Engineer: The target is a PaaI family thioesterase from Nitratireductor sp.

Target sequence: MKNSLEGAAFKIPDTPMRRWLQFDATEQPDVFRMTFDDRHIGNPFIRALHGGVVGSMVEMSAEMLVRSLAQPGQSVELVSSAIDYIRVTKDVDLFARPALVRQGRRLVFAEVWCWQDSEELPVARGNCTIRIF

Starting binder: EQTFSKRAVLRALRFQPGSNFRQIRRAVDRRGRSRFTFEEILEIARKYRVGLSDEEILEFLEEFSQ

The predicted pose of the binder on its target:
Amino acid sequence: MKNSLEGAAFKIPDTPMRRWLQFDATEQPDVFRMTFDDRHIGNPFIRALHGGVVGSMVEMSAEMLVRSLAQPGQSVELVSSAIDYIRVTKDVDLFARPALVRQGRRLVFAEVWCWQDSEELPVARGNCTIRIF
Amino acid sequence: EQTFSKRAVLRALRFQPGSNFRQIRRAVDRRGRSRFTFEEILEIARKYRVGLSDEEILEFLEEFSQ
């Protein structure tokens, strides 16, 4: 099945969370970027991103992948997510690549890898269960 | 009076200093309710120092309630 993220221009919905995260597409169709802002800092002493910011990045990236798989008129709903924090984050941009793990009739399972400096040095990995209805 | 689901609340309130989200989840669960008023949500946000304005919280609650 063709990955719709690689097809015609995909529009990311303009939502309050997208704007707050500063979440956007990149030139790579399956990679998303959070442009860093001081509001994203959770630990001001080491200036690490808040875990909830990383979690939202994981969830929104997975939602974009699943929306690209949905048929016109279908909705997507995040059912659950789980995040593994692999490396301490820094006060710079965050990148995420979602990938399909399994697509059932109503449920899609996606994983997301997040990095800052290099994709070979990930800062987080998450999985999401998303309902199409 | 407008109310919001537990799911919307937990998605909206995950932006707090430090790693307080487990405490927020417990606080929400302890109330034993499925719906919350905006005032109740603001009380939780202030107690756990969620780093969002009242308006940002409301916008996220509305987004996650669609």
């Amino acid at each position: 099945m063709k990955n719709s993220l690689e097809g015609a221009a995909f529009k990311i919905p303009d939502t309050p969370m997208r704007r707050w995260l500063q979440f956007d597409a990149t030139e790579q169709p399956d990679v998303f970027r959070m442009t860093f802002d001081d509001r994203h800092i959770g630990n001001p002493f080491i200036r690490a991103l808040h875990g909830g910011v990383v979690g939202s990045m994981v969830e929104m990236s997975a939602e974009m992948l699943v929306r690209s798989l949905a048929q016109p008129g279908q909705s997507v709903e995040l059912v659950s997510s789980a995040i593994d924090y692999i490396r301490v984050t820094k006060d710079v941009d965050l990148f995420a690549r979602p990938a399909l793990v399994r697509q059932g009739r109503r449920l899609v399972f996606a994983e997301v890898w997040c990095w800052q400096d290099s994709e070979e040095l990930p800062v987080a990995r998450g999985n999401c269960t998303i309902r199409i209805f | 009076e407008q109310t919001f689901s537990k799911r919307a609340v937990l998605r909206a309130l995950r932006f707090q200093p430090g790693s307080n989200f487990r405490q927020i989840r417990r606080a929400v669960d302890r109330r034993g309710r499925s719906r919350f008023t905006f005032e109740e949500i603001l009380e939780i946000a202030r107690k756990y120092r969620v780093g969002l304005s009242d308006e940002e919280i409301l916008e996220f609650l509305e987004e996650f309630s669609q």

Analyst: Every structure and outcome here is predicted rather than measured.

Engineer: What does Gln16Val/Gly18Gln do to the binder?

Analyst: Both original residues hydrogen-bond through their backbones to target His50, and Gly18 also to target Gly42. The modelled interface improves, making this the running best. Val16 only grazes target His50, and Gln18 target Tyr85, so the contacts don't explain the gain.

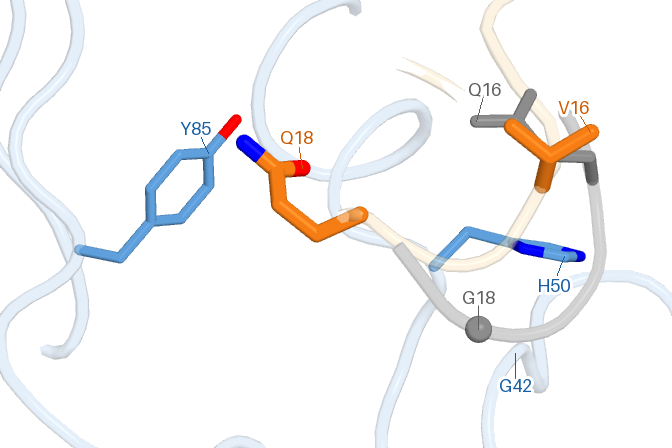
Gln16Val/Gly18Gln, with old side chains gray, new ones orange, and target Gly42, His50 and Tyr85 blue. The close-ups each come from a single predicted structure, whose polar contacts are dashed; some don't hold up in repeat predictions, and the text doesn't count them.

Engineer: And Phe60Val/Glu63Asp, in helix 4?

Analyst: Phe60 rests against target Pro16, Met17 and Trp20, while binder Glu63 hydrogen-bonds to target Thr15 and the Met17 backbone. Computed binding goes down sharply, and the binder has no reliable placement. Both side chains are shorter, so either may fail to reach this patch.

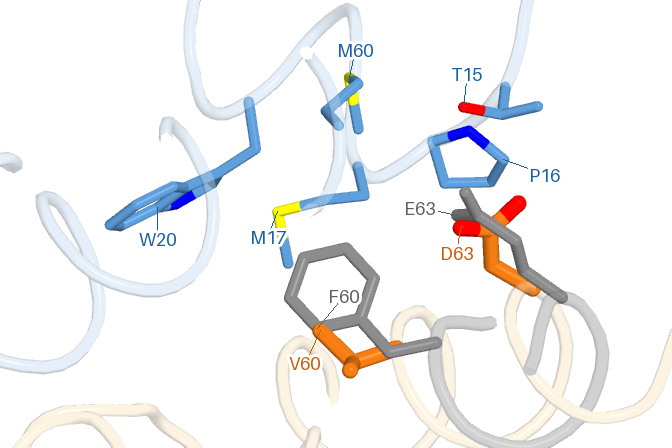
Phe60Val/Glu63Asp beside target Thr15, Pro16, Met17 and Trp20.

Engineer: What about Arg7Tyr/Phe60Asn?

Analyst: Arg7, in helix 1, brushes target Leu78, Val79 and Ser80; Phe60 covers the hydrophobic patch around target Met17. This mutant is far less likely to bind, by the model. No convincing pose emerges. Polar asparagine probably suits that patch poorly, though Tyr7 may contribute.

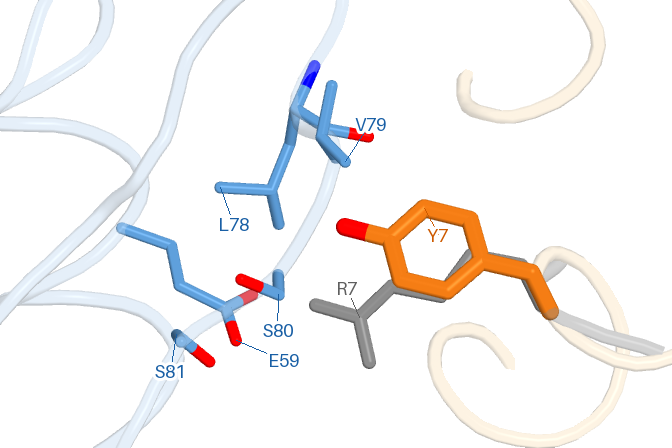
Arg7Tyr overlaid on the earlier pose, near target Leu78, Val79 and Ser80.

Engineer: How does Arg11Tyr/Glu63Asp fare?

Analyst: Arg11 forms salt bridges with target Glu59 and Glu63; the binder's own Glu63 bonds to target Thr15 and Met17. The modelled interface deteriorates. Tyr11 trades the bridges for contact with target Met17, and Asp63 stays against the target without its hydrogen bonds. Either loss could matter.

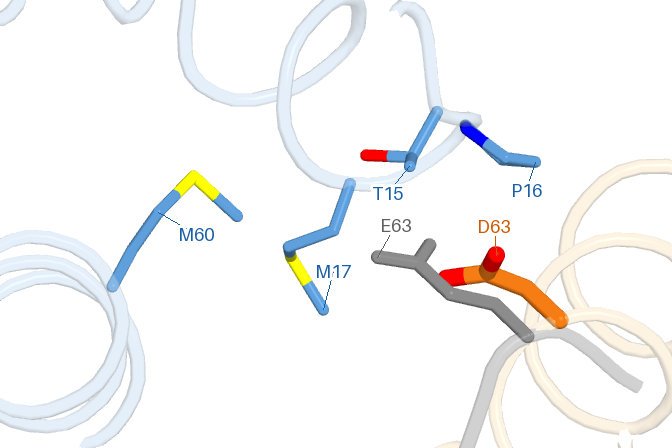
Glu63Asp with target Thr15, Pro16 and Met17.

Engineer: And Arg14Phe/Glu56Gln?

Analyst: Arg14 touches target Gly52, hydrogen-bonds to Ser56 and pairs with Glu59; binder Glu56 skims target Trp20. The pair is predicted to weaken binding. Phe14 lies against target Gly52, Gly55 and Ile83, while Gln56 still skims Trp20. A bulky ring may suit this partly polar site poorly, but its effect isn't isolated.

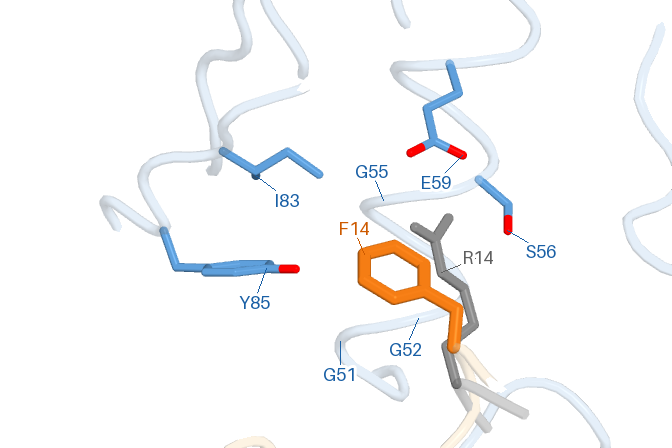
Arg14Phe among target Gly52, Gly55, Ser56, Glu59 and Ile83.

Engineer: What happens with Phe15Tyr/Phe64Tyr?

Analyst: Loop residue Phe15 nestles among target Met17, Trp20, Gly52 and Val53, and binder Phe64 also meets Met17. Computed binding goes down steeply, leaving no dependable pose. Each ring gains a hydroxyl, which may be costly to bury in these nonpolar surroundings.

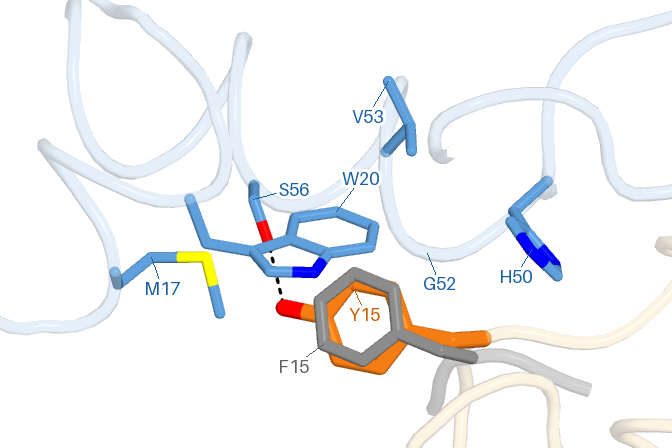
Phe15Tyr among target Met17, Trp20, Gly52 and Val53.

Engineer: And Arg11Ala/Arg14Thr?

Analyst: Both helix 1 arginines pair with target Glu59, and Arg11 also with target Glu63. By the model, binding becomes much less likely. The binder finds no clear position, plausibly because neither residue now complements those negative charges.

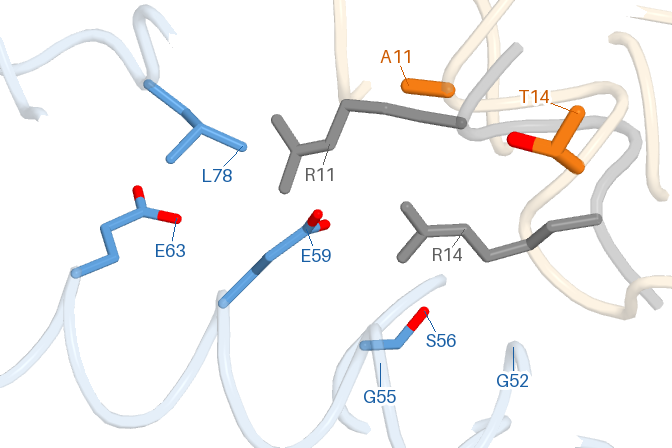
Arg11Ala/Arg14Thr near target Glu59, Glu63 and Leu78.

Engineer: What about Ala12Val/Arg33Lys?

Analyst: Neither Ala12, in helix 1, nor Arg33, in a loop, steadily contacts the target. The modelled interface improves greatly, and this becomes the running best. The replacements make no steady contact either, but binder Arg7, Arg14 and Phe15 gain hydrogen bonds to target Leu78, Gly52 and His50, respectively. One or both substitutions may indirectly seat the binder better.

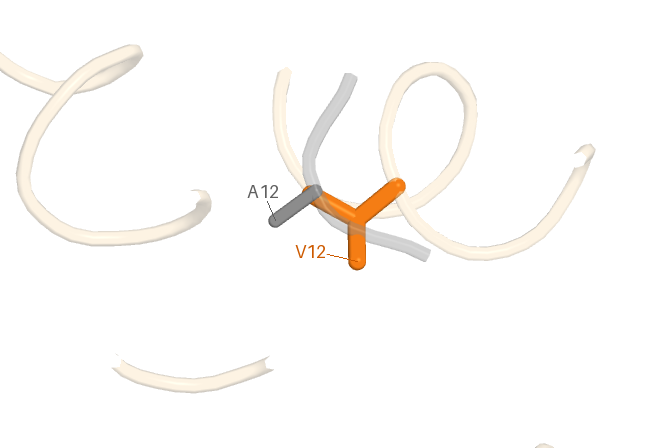
Ala12Val, with no target residue close enough to draw.

Engineer: And Arg30Ala/Glu55Gln?

Analyst: These sit in helices 2 and 4, without lasting target contacts. Computed binding is about the same, so the running best stays. The new residues don't engage the target either, which probably explains the tolerance.

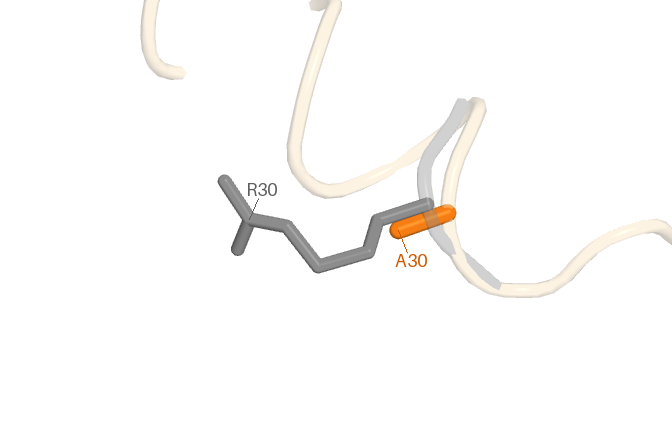
Arg30Ala, with no target residue within drawing range.

Engineer: How does Arg7Lys/Phe60Trp do?

Analyst: Arg7 now pairs with target Glu77 and bonds to the Leu78 backbone; Phe60 spans target Pro16, Met17 and Trp20. The modelled interface deteriorates badly. Lys7 keeps both interactions, but Trp60 loses target Pro16, and binder Glu56 loses target Trp20. That suggests tryptophan is too large here.

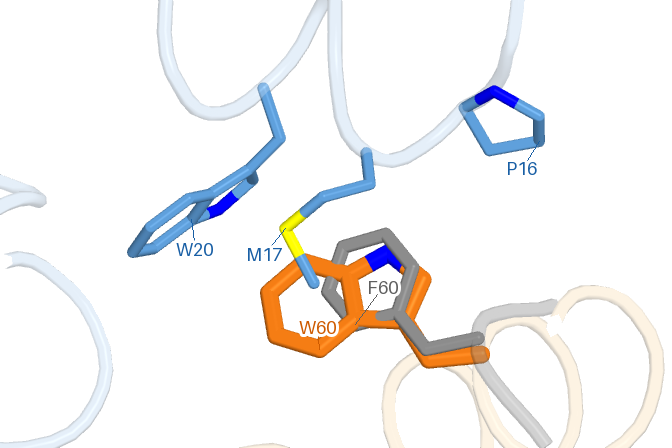
Phe60Trp against target Pro16, Met17 and Trp20.

Engineer: And Phe21Met/Glu62Arg?

Analyst: Phe21, in helix 2, leans on target Gly51 and Tyr85; binder Glu62 has no steady target partner. This pair is predicted to strengthen binding and joins the running best. Met21 keeps the same neighbours, Arg62 stays unengaged, and binder Arg7 loses its bridge to target Glu77. Flexible methionine might fit more comfortably, but the contacts offer no clear explanation.

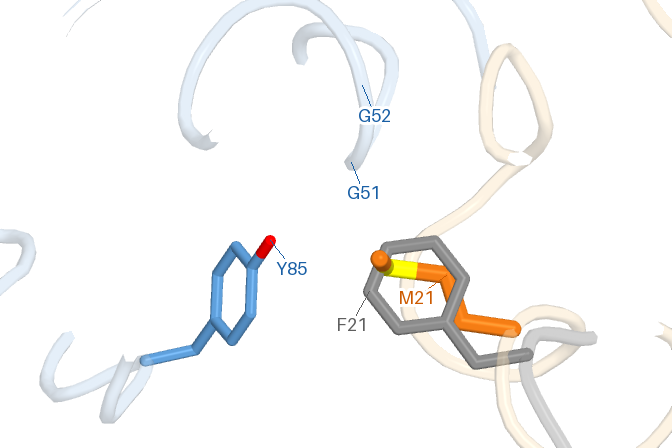
Phe21Met beside target Gly51, Gly52 and Tyr85.

Engineer: What about Val16Gln/Met21Gly?

Analyst: Val16's backbone now bonds to target His50 and Gly51, and Met21 covers target Gly51 and Tyr85. Computed binding goes down a long way. Gln16 keeps only the His50 bond, and Gly21 loses steady contact. Glycine removes the packing side chain and may loosen helix 2, though the lost backbone bond could also count.

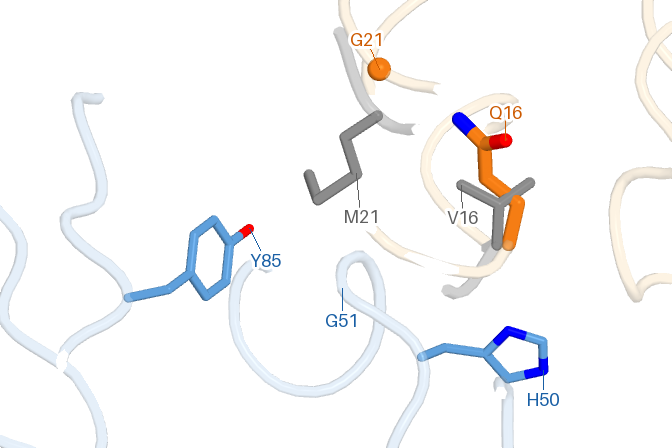
Val16Gln/Met21Gly near target His50, Gly51 and Tyr85.

Engineer: And Arg7Lys/Arg14Ala?

Analyst: Arg7 rests on target Val79; Arg14 contacts target Gly52 and Gly55 and pairs with target Glu59. The mutant is about as likely to bind, by the model, and isn't kept. Ala14 retains only a backbone bond to Gly52, while Lys7 gains a bridge to target Glu77 and a bond to the Leu78 backbone. Either Arg14's side chain is dispensable or Lys7 compensates.

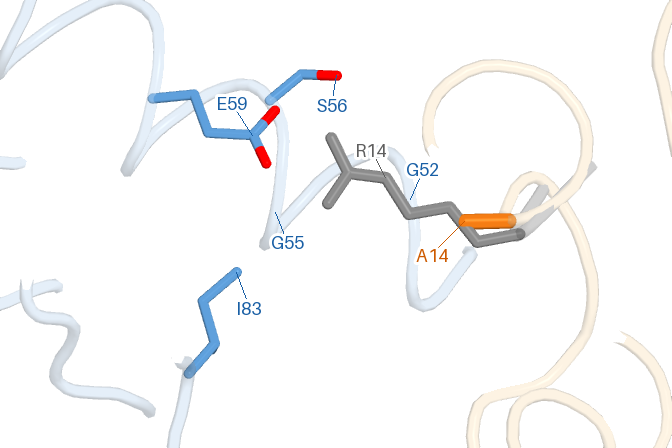
Arg14Ala beside target Gly52, Gly55 and Glu59.

Engineer: What does Leu52Lys/Phe60Tyr do?

Analyst: Both original residues touch target Trp20, with Phe60 also reaching target Pro16 and Met17. The change is predicted to weaken binding severely, and no trustworthy pose remains. A charge, a hydroxyl or both probably disturb this hydrophobic cluster.

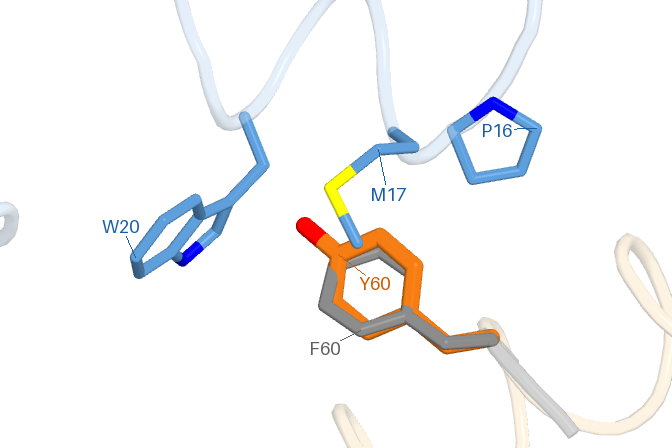
Phe60Tyr overlaid on the earlier pose, with target Pro16, Met17 and Trp20.

Engineer: And Arg14Asn/Phe15Asn?

Analyst: Arg14 bridges to target Glu59, and Phe15 sits among target Met17, Trp20, His50, Gly52 and Val53. The modelled interface deteriorates markedly. Asn14 hardly reaches the target, Asn15 bonds to target Ser56 and Glu59, and binder Pro17 moves from target Gly42 and Asn43 onto Trp20 and Val53. The loop seems to rearrange around the missing ring.

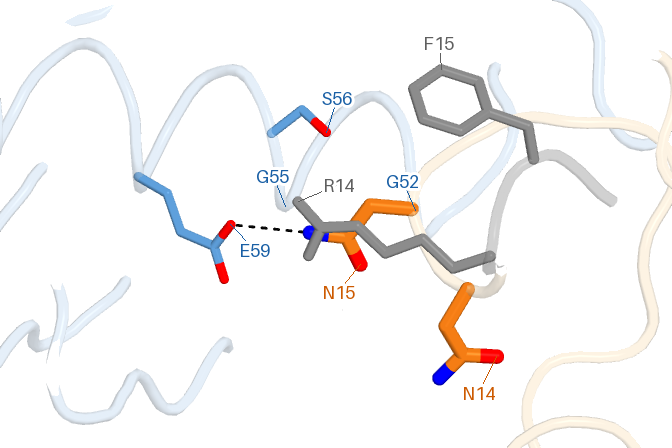
Arg14Asn/Phe15Asn, with the old binder overlaid on the new pose, near target Gly52, Ser56 and Glu59.

Engineer: How about Glu63Trp/Gln66Lys?

Analyst: Binder Glu63 hydrogen-bonds to target Thr15 and the Met17 backbone; Gln66 has no steady contact. Computed binding goes down heavily. Trp63 touches target Thr15 and Pro16 without either bond, and Lys66 stays free. Binder Glu59 gains a bridge to target Arg19, but this apparently cannot replace the lost carboxylate's bonds.

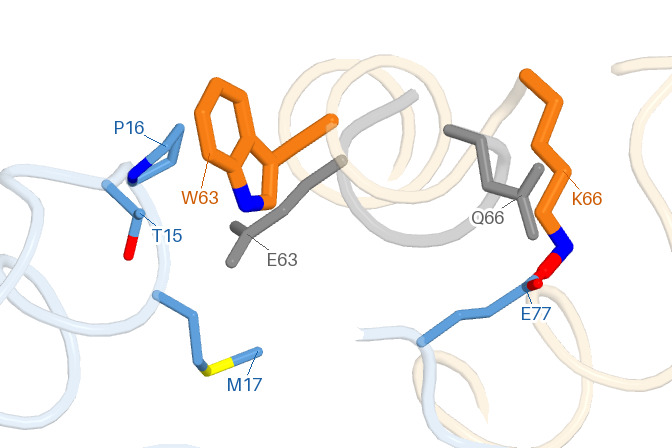
Glu63Trp/Gln66Lys with target Thr15, Pro16, Met17 and Glu77.

Engineer: And Phe64Val/Gln66Asn?

Analyst: Phe64 lies against target Met17, while Gln66 is unengaged. The modelled interface is about as good as before, and the running best stands. Val64 just brushes Met17, and Asn66 target Glu77. Binder Phe15 loses Met17, while binder Arg14 gains a bond to target Ser56. A ring at position 64 appears optional.

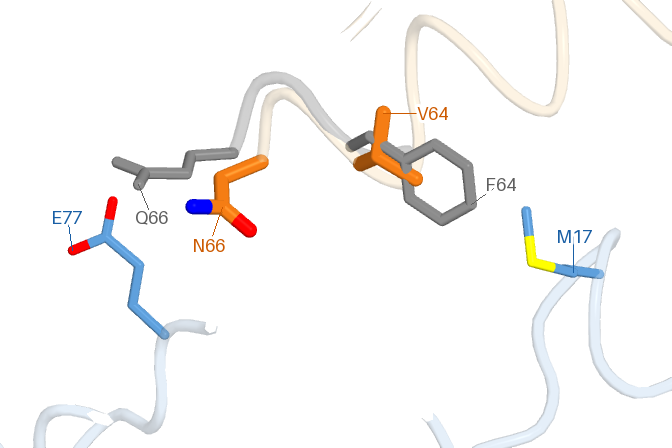
Phe64Val/Gln66Asn near target Met17 and Glu77.

Engineer: Which design is best overall?

Analyst: The one carrying Ala12Val/Gln16Val/Gly18Gln/Phe21Met/Arg33Lys/Glu62Arg. By the model, it is far more likely to bind than the starting binder, and its interface is confidently predicted.

Final binder: EQTFSKRAVLRVLRFVPQSNMRQIRRAVDRRGKSRFTFEEILEIARKYRVGLSDEEILEFLREFSQ

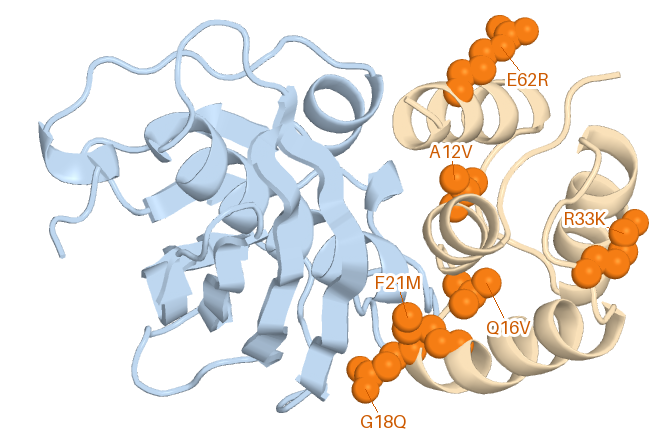
The final complex, with the target pale blue, the binder pale orange and substituted side chains as orange spheres.

Engineer: What does this target want from a binder?

Analyst: The predictions favor phenylalanine at binder positions 15 and 60, covering target Met17 and Trp20, with binder Leu52 alongside. They favor glutamate at binder 63, long enough to bond to target Thr15 and the Met17 backbone, and positive charge facing target Glu59, where binder Arg11 may suffice. Backbone bonds from binder residues 14 to 16 hold target His50 through Gly52, while binder Met21 supplies nonpolar contact with target Tyr85. The binder's Val12/Lys33 pair is also favored, despite making no steady contact.

Substitutions come in pairs, so individual blame is uncertain. Still, the predictions argue against more polar residues at binder 15 or 60, smaller or larger ones at 60, aspartate or tryptophan at 63, glycine at 21, and removing the arginines at 11 and 14 together.